# Editing a minibinder against GMP synthase

The target is glutamine-hydrolyzing GMP synthase from Pseudomonadota, possibly just one domain of it.

Target sequence: MLFKDEVRKIGKAIGLPSEIVERHPFPGPGLGIRIIGEVNKDRLDKLREADHIFLSELKKQNLYYSASQAYAFYLPVKSVGVVGDNRIYADVIGLRSVNTTDFMTAKATALPHEFVEHVSTRIVNEIDGISRVVYDITSKPPATIEWE

Starting binder: HNHWSKSELIDYILEYDIEEQIDYIEYLIEMLDNAIKSDDEDSEKKIKKLLKFLIIAIINLIKLIIKYIKFKNQ

Predicted complex (target, then binder):
Amino acid sequence: MLFKDEVRKIGKAIGLPSEIVERHPFPGPGLGIRIIGEVNKDRLDKLREADHIFLSELKKQNLYYSASQAYAFYLPVKSVGVVGDNRIYADVIGLRSVNTTDFMTAKATALPHEFVEHVSTRIVNEIDGISRVVYDITSKPPATIEWE
Amino acid sequence: HNHWSKSELIDYILEYDIEEQIDYIEYLIEMLDNAIKSDDEDSEKKIKKLLKFLIIAIINLIKLIIKYIKFKNQ
Repeated sequence: MLFKDEVRKIGKAIGLPSEIVERHPFPGPGLGIRIIGEVNKDRLDKLREADHIFLSELKKQNLYYSASQAYAFYLPVKSVGVVGDNRIYADVIGLRSVNTTDFMTAKATALPHEFVEHVSTRIVNEIDGISRVVYDITSKPPATIEWE
Repeated sequence: HNHWSKSELIDYILEYDIEEQIDYIEYLIEMLDNAIKSDDEDSEKKIKKLLKFLIIAIINLIKLIIKYIKFKNQ
């Protein structure tokens, strides 16, 4: 408890607004709330790998800014895909990246289309059990940054 | 194979969140170092912004560590 209070004092001494000091951190919400449904190891492993692909590609293109939140999330909604000659029904990965200046509003990052397409291709090819990728373009408001 | 217990899943999540926060802090430090060395017109503004986010990131890392310690003590 005392250590938490001292950290809070450091934030105030540097002159950061209280809204900034008390807000959730970049890169985004915790891993567990990024799964929109039942949490299990299989889904955590897939989500972790998808998140790693997304963030590493963002860093490579210098799109991983300190002002943005960026993360992958997991939608356990079966969607049709194709592997070889067969149809499969697998889960969906969502991508979220936002820019904010006041932490009360946020706009979806205008990521280059070719970048998002490249990330999506890597995710579907490299992670078994993922058939589709979506990008959340919704601003805050009306949405929140996190899905849960 | 075996389904993980709720406790094992929470441990997995907290470890990942801590590791991710550390990686983010390391990235911010690298960007800050680059901004300090840069002869950019906006270097001063960029440095101030990076310092703000670095401090917030450190505060959040401490919160995550406290949460993890509390979890381990249950």

All structures and effects on binding described here come from computation, with nothing measured in the lab.

Variant 1. The double edit p.Lys52Phe + p.Phe53Arg is predicted to be advantageous and becomes the incumbent. On the binder's second helix, Lys52 has no stable partner, whereas Phe52 rests against target Leu16. Position 53 trades target Phe103 for Phe26 and Tyr65, and the new arginine hydrogen-bonds to the target backbone at Tyr65 and Ala67. Binder Ile66 also reaches target Phe3. Arginine's long stem and hydrogen-donating tip plausibly suit this mix of rings and backbone, though the edits cannot be credited separately.

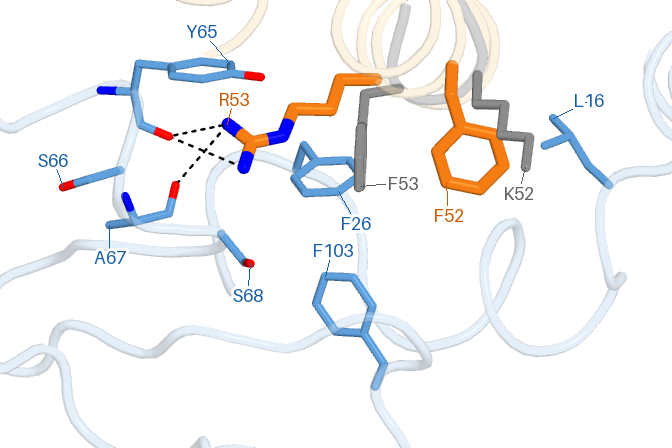
The edits p.Lys52Phe + p.Phe53Arg, with old side chains gray, new ones orange and target residues, including Leu16, Phe26, Tyr65, Ala67 and Phe103, blue. Throughout, dashed lines are the polar contacts of just the one model drawn; some don't hold up in repeat predictions, and the text doesn't count them.

Variant 2. Next, p.Ala57Ser is expected to enhance affinity, and it is carried forward. Ala57 makes no lasting contact, and serine only grazes target Phe26. More happens nearby: binder Phe52 and Ile56 meet target His24, and binder Asn60 hydrogen-bonds to the backbone of target Phe26. The benefit may come from a better seating of the second helix.

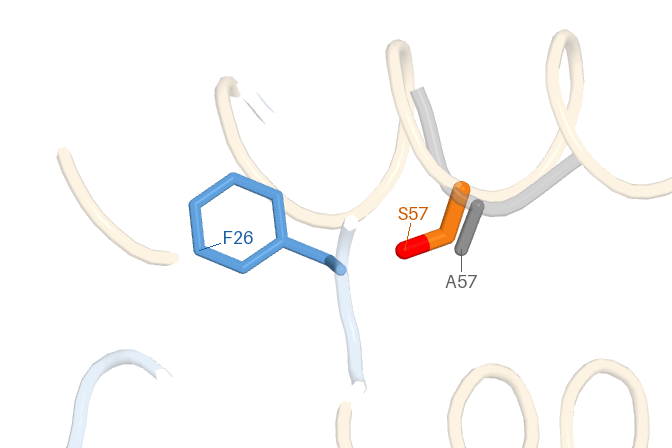
The edit p.Ala57Ser beside target Phe26.

Variant 3. With p.Ile59Met, the design is far inferior by the score, so the incumbent stays. Binder Ile59 lies against target Val21, while the methionine version cannot be placed reliably on the target. Both side chains are hydrophobic, which suggests that isoleucine's compact, branched shape matters here.

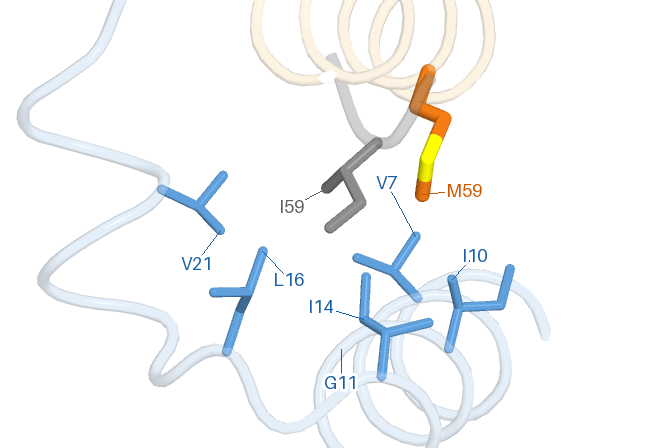
The edit p.Ile59Met, overlaid on the incumbent's pose, near target Val7, Ile10, Ile14, Leu16 and Val21.

Variant 4. The pair p.Trp4Leu + p.Glu19Met is predicted to be tolerated, without displacing the incumbent. In the binder's opening loop, leucine touches target Lys41 as tryptophan did. On the first helix, Met19 gives up glutamate's salt bridge to target Arg48. Binder Leu9, Phe52 and Ile55 also lose contact with target Lys41, His24 and Ile14, respectively. Neither the large ring nor the salt bridge appears essential.

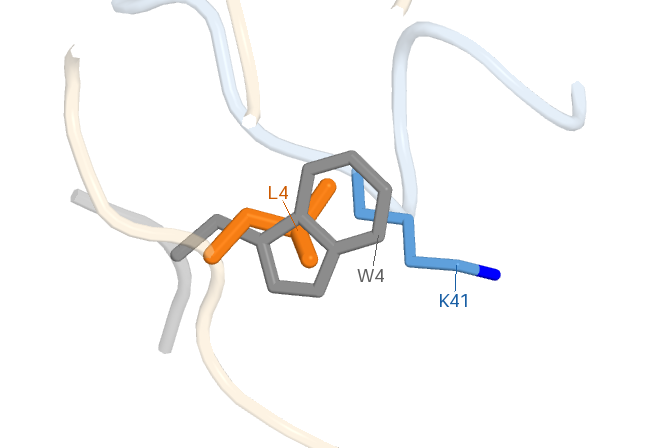
The edit p.Trp4Leu beside target Lys41.

Variant 5. Together, p.Lys49Asp + p.Phe52Arg are predicted to be harmless but no improvement, and are not kept. Binder Lys49 leans on target Tyr65, while aspartate hydrogen-bonds to it. Phe52 lies among target Ile20, His24 and Phe26, but arginine merely brushes Phe26. Binder Arg53 gains contacts with target Tyr65 and Ala67, as binder Ile56, Ile59 and Asn60 lose some of theirs. New polar bonds may offset the lost packing.

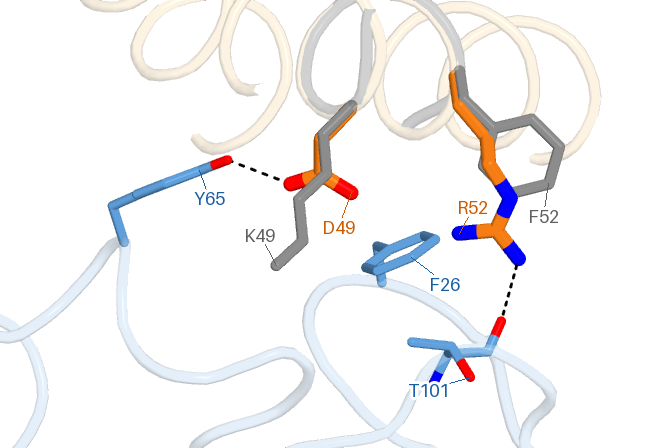
The edits p.Lys49Asp + p.Phe52Arg near target Phe26, Tyr65 and Thr101, with the old binder overlaid on the new pose.

Variant 6. The combination p.Asn2Lys + p.Tyr27Gln + p.Ser57Val + p.Lys63Ile is expected to reduce affinity and is set aside. Binder Tyr27 sits against target Lys59 and Tyr64 and hydrogen-bonds to the Tyr65 backbone; glutamine only skims all three. Val57 makes fuller contact with target Phe26, but Ile63 loses target Val7, and Lys2 loses a faint touch on target Lys41 and Asp42. The binder shifts, and its Lys46 and Leu50 leave target Tyr65. Losing the tyrosine ring is a plausible cause, though no edit is isolated.

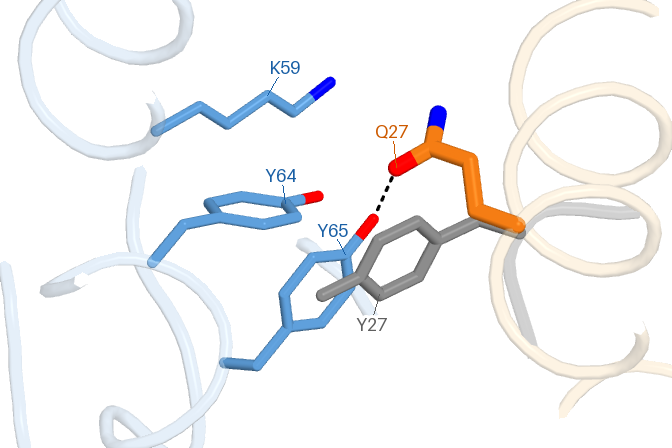
The edit p.Tyr27Gln near target Lys59, Tyr64 and Tyr65, with the old binder overlaid on the new pose.

Variant 7. Applying p.Glu19Gln + p.Ile55Leu + p.Lys63Arg + p.Ile66Leu is predicted to be severely damaging, and the incumbent stands. The original residues engage target Arg48 (from Glu19), Ile14 and Leu16 (from Ile55), Val7 (from Lys63) and Phe3 (from Ile66). No dependable binding mode emerges for the variant. Since variant 4 tolerates losing the salt bridge, altered shapes along the second helix may matter more, even though each edit looks conservative.

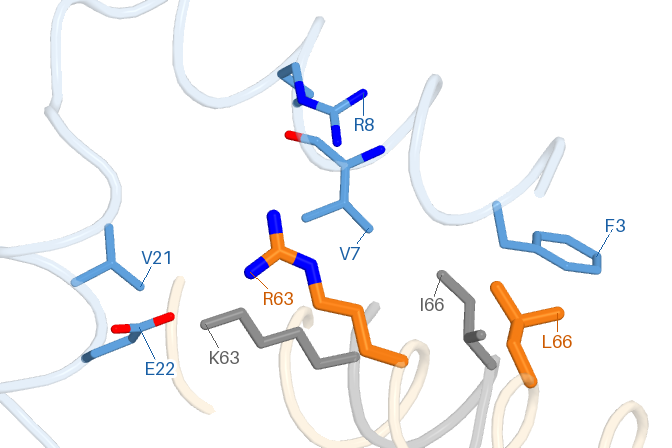
The edits p.Lys63Arg + p.Ile66Leu, overlaid on the incumbent's pose, near target Phe3, Val7, Arg8, Val21 and Glu22.

Variant 8. The edits p.Ile13Tyr + p.Ile56Met are expected to hurt badly and are dropped. Tyr13 keeps isoleucine's contacts with target Gly32 and Leu44 and adds Val39. Met56 keeps target Val21 and Phe26 but loses His24. Binder Leu9, Phe52 and Ile59 lose contacts too, although Arg53 gains a bond to the target's Ala67 backbone. A bulkier or longer side chain may prop the helices away from the surface, but which edit is responsible is unclear.

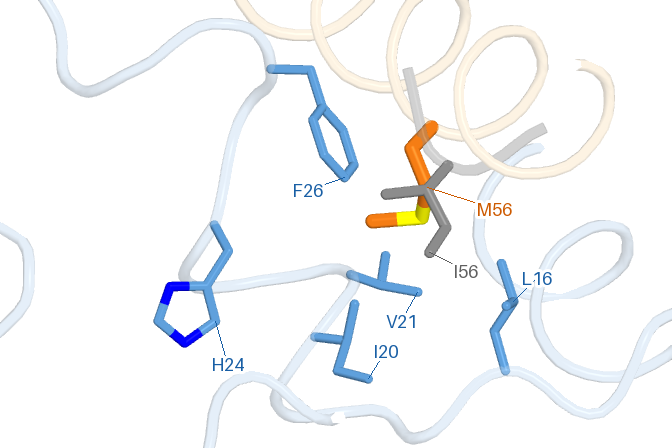
The edit p.Ile56Met among target Leu16, Ile20, Val21, His24 and Phe26.

Variant 9. By the score, p.Leu9Ala + p.Glu19Arg is inferior, leaving the incumbent in place. Binder Leu9 spans target Val39, Asn40 and Lys41, none of which alanine holds. Arg19 replaces the salt bridge to target Arg48 with no stable contact. The second helix also loses target His24 and a bond to the Phe26 backbone, while picking up Pro25. Lost leucine packing, or a positive charge near target Arg48, could explain the decline.

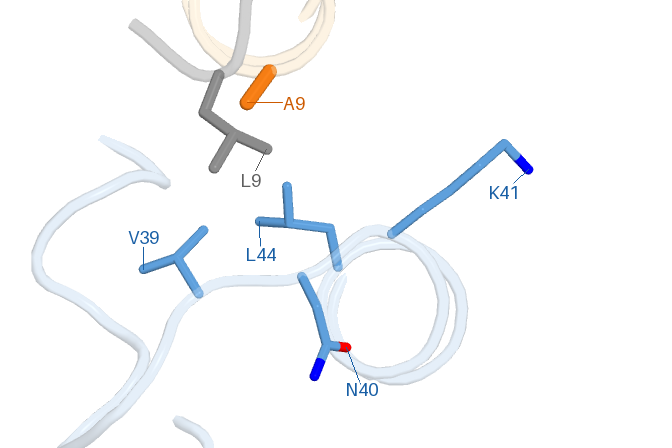
The edit p.Leu9Ala near target Val39, Asn40, Lys41 and Leu44.

Variant 10. Alone, p.Arg53Trp is predicted to be very harmful, so arginine stays. Tryptophan still touches target Phe26 but loses the hydrogen bond to the Tyr65 backbone. Binder Lys46, Phe52 and Ile55 slip off target Tyr65, His24 and Ile14, respectively. As in variant 1, the design with arginine beats the one with a ring, suggesting that this site rewards a flexible hydrogen-bond donor.

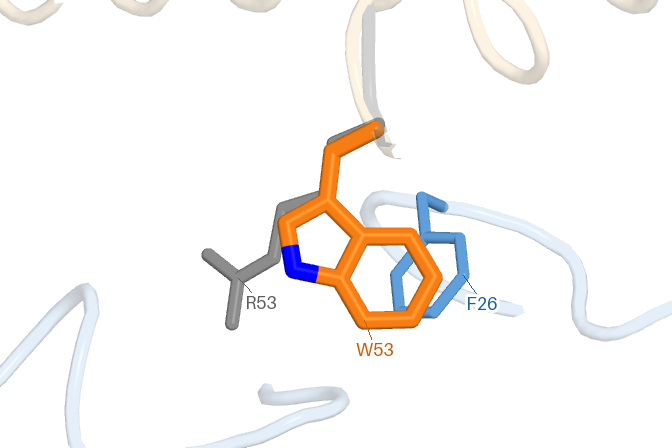
The edit p.Arg53Trp beside target Phe26, with the old binder overlaid on the new pose.

Variant 11. A steep loss of affinity is expected from p.Glu20Thr + p.Ile59Ala, and neither edit is kept. Binder Glu20 lies against target Pro27 and forms a salt bridge with Arg34, despite the like charge of nearby Asp51. Threonine is short and uncharged, and Ala59 has little with which to reach target Val21. The variant's placement is too uncertain to read new contacts. Either loss could be responsible, and variant 3 already shows position 59 to be sensitive.

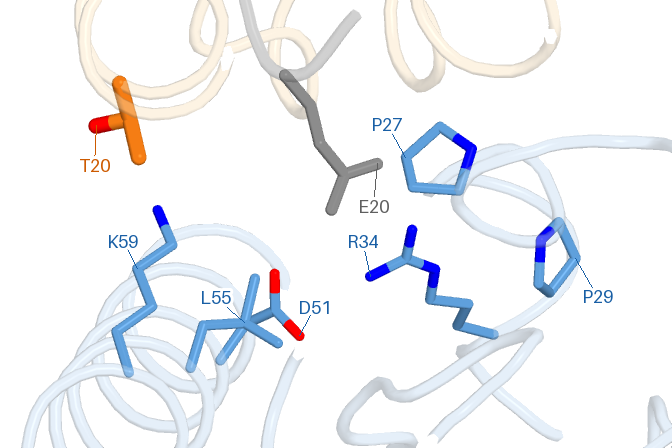
The edit p.Glu20Thr, overlaid on the incumbent's pose, near target Pro27, Arg34 and Asp51.

Variant 12. The set p.Lys6Glu + p.Glu44Lys + p.Lys49Asp + p.Lys63Leu is predicted to be helpful and becomes the incumbent. Binder positions 6 and 44 hold no target residue before or after. Asp49 again hydrogen-bonds to target Tyr65, and binder Arg53 again gains Tyr65 packing and a bond to the Ala67 backbone. Position 63 moves from target Val7 to Ile10, a natural partner for leucine. Contacts with target Ile20, Ile14 and Phe3 are lost elsewhere. The gain belongs to the whole set: Asp49 also appears in the neutral variant 5, and another hydrophobic residue, Ile63, in the inferior variant 6.

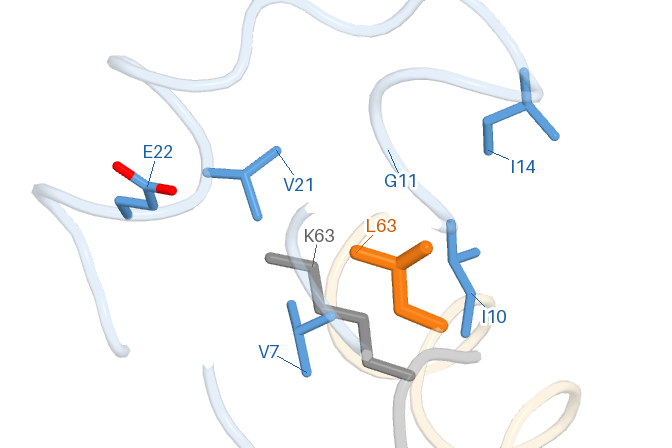
The edit p.Lys63Leu near target Val7, Ile10, Ile14 and Val21.

Variant 13. Combining p.Ile29Gln + p.Asn34Lys is expected to leave affinity about the same, and the incumbent is unchanged. Both positions are on the binder's first helix, and neither engages the target with its old or new side chain, which probably explains the indifference.

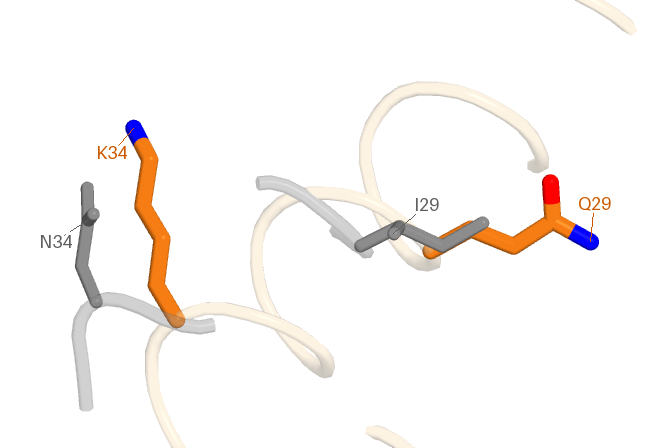
The edits p.Ile29Gln + p.Asn34Lys, with no target residue close enough to draw.

Variant 14. The pair p.Leu50Phe + p.Ser57Glu is far inferior by the score and goes no further. Phe50 touches target Tyr65 as leucine does, and Glu57, like serine, only grazes target Phe26. Yet the binder shifts. Its Gln21 loses a bond to the target's Phe26 backbone, and its Tyr24 and Met31 leave target Pro27 and Tyr65. New contacts from binder Leu28, Phe52 and Ile55 evidently do not compensate. Extra bulk at either position, or the new charge, may unseat the helices.

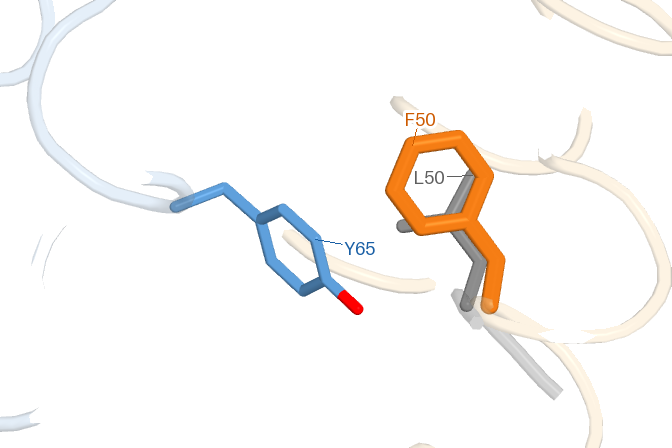
The edit p.Leu50Phe beside target Tyr65, with the old binder overlaid on the new pose.

Variant 15. The edits p.Glu15Thr + p.Leu54Ile are predicted to be tolerated, with no gain to carry forward. One sits on each binder helix, and neither position has a consistent target partner before or after, so the interface seems to have little at stake.

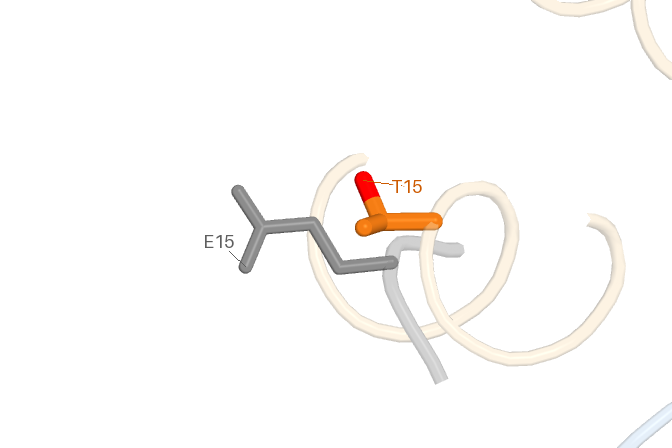
The edit p.Glu15Thr, with no target residue close enough to draw.

Variant 16. With p.Asn2His + p.Tyr16Leu, the change is predicted to be highly damaging, and the incumbent holds. Binder Asn2 has only a glancing contact with target Lys41. Tyr16, however, lies against target Leu31 and Arg48 and hydrogen-bonds to Asp51. Leucine has neither the ring nor the hydroxyl, and no trustworthy complex is obtained. The tyrosine is the likelier cause, though it is not tested alone.

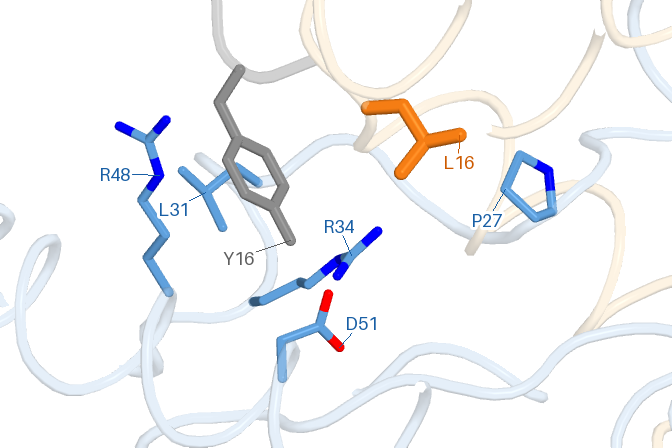
The edit p.Tyr16Leu, overlaid on the incumbent's pose, near target Leu31, Arg48 and Asp51.

Variant 17. The single edit p.Met31Glu is expected neither to help nor to hurt, and methionine is retained. Binder Met31 rests on target Tyr65, which glutamate scarcely reaches. That contact may be dispensable because several other binder residues surround the same ring.

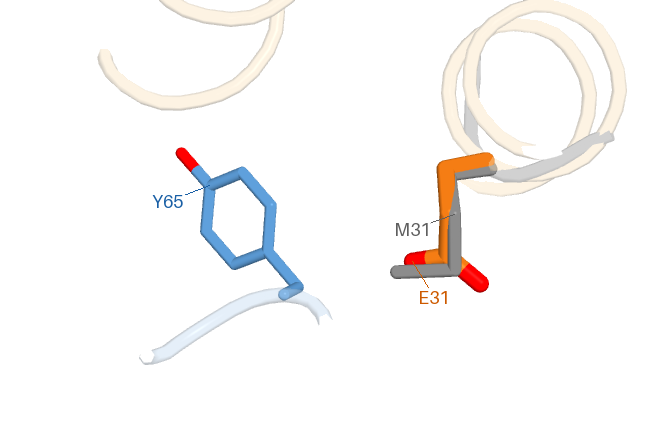
The edit p.Met31Glu beside target Tyr65.

Variant 18. On its own, p.Leu54Ile is predicted to be harmless, and the incumbent stays. Neither side chain engages the target, in agreement with variant 15. Binder Phe52 loses its contact with target Phe26 at no evident cost.

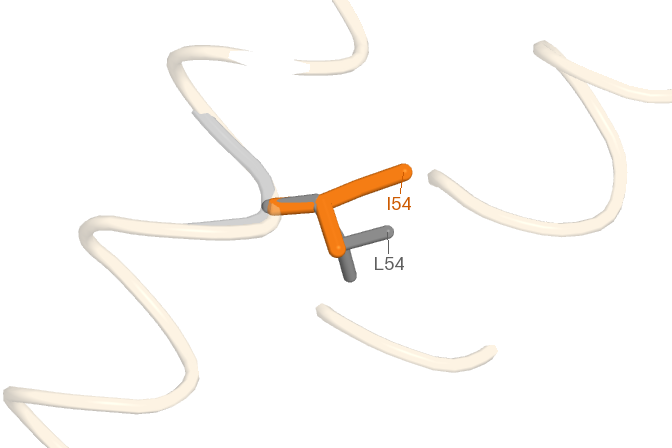
The edit p.Leu54Ile, with no target residue close enough to draw.

The best design overall is variant 12, which carries p.Lys6Glu + p.Glu44Lys + p.Lys49Asp + p.Lys52Phe + p.Phe53Arg + p.Ala57Ser + p.Lys63Leu. It is far superior to the starting binder by the score, and its interface is predicted with confidence.

Final binder: HNHWSESELIDYILEYDIEEQIDYIEYLIEMLDNAIKSDDEDSKKKIKDLLFRLIISIINLILLIIKYIKFKNQ

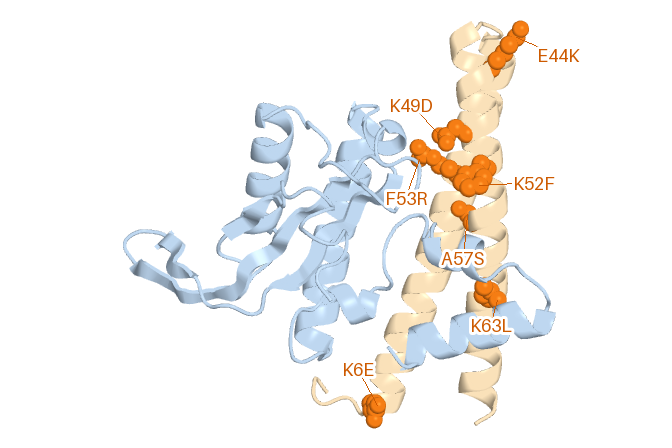
The whole final complex, with the target pale blue, the binder pale orange and side chains that differ from the start as orange spheres.

On the binder's first helix, the predictions favor keeping the original core. Leu9 and Ile13 supply aliphatic contacts around target Val39, Gly32 and Leu44. Tyr12 and Tyr16 cover target Leu31 while hydrogen-bonding to Asp45 and Asp51. Asp17 bonds to the target's Leu31 backbone, Glu20 pairs with target Arg34, and Tyr24 and Tyr27 bring rings to target Tyr64. This evidence is indirect, since these residues were edited only in combinations or not at all.

On the second helix, the clearest predicted preferences are arginine at 53, reaching the target backbone at Tyr65 and Ala67, a small serine at 57, and isoleucine at 59, although Ile59 has no steady contact in the final model. The best design also has Asp49 bonding to target Tyr65, Phe52 and Ile56 against target His24 and Phe26, and Leu63 against target Ile10.

The predictions argue against tryptophan at binder position 53 and methionine at 59. More tentatively, they disfavor removing the rings at 16 and 27, shortening 9 or 20, and enlarging 13, 50 or 57. Binder positions 15, 29, 31, 34 and 54 accept the edits tried, while positions that face the target appear to need the right shape as well as the right chemistry.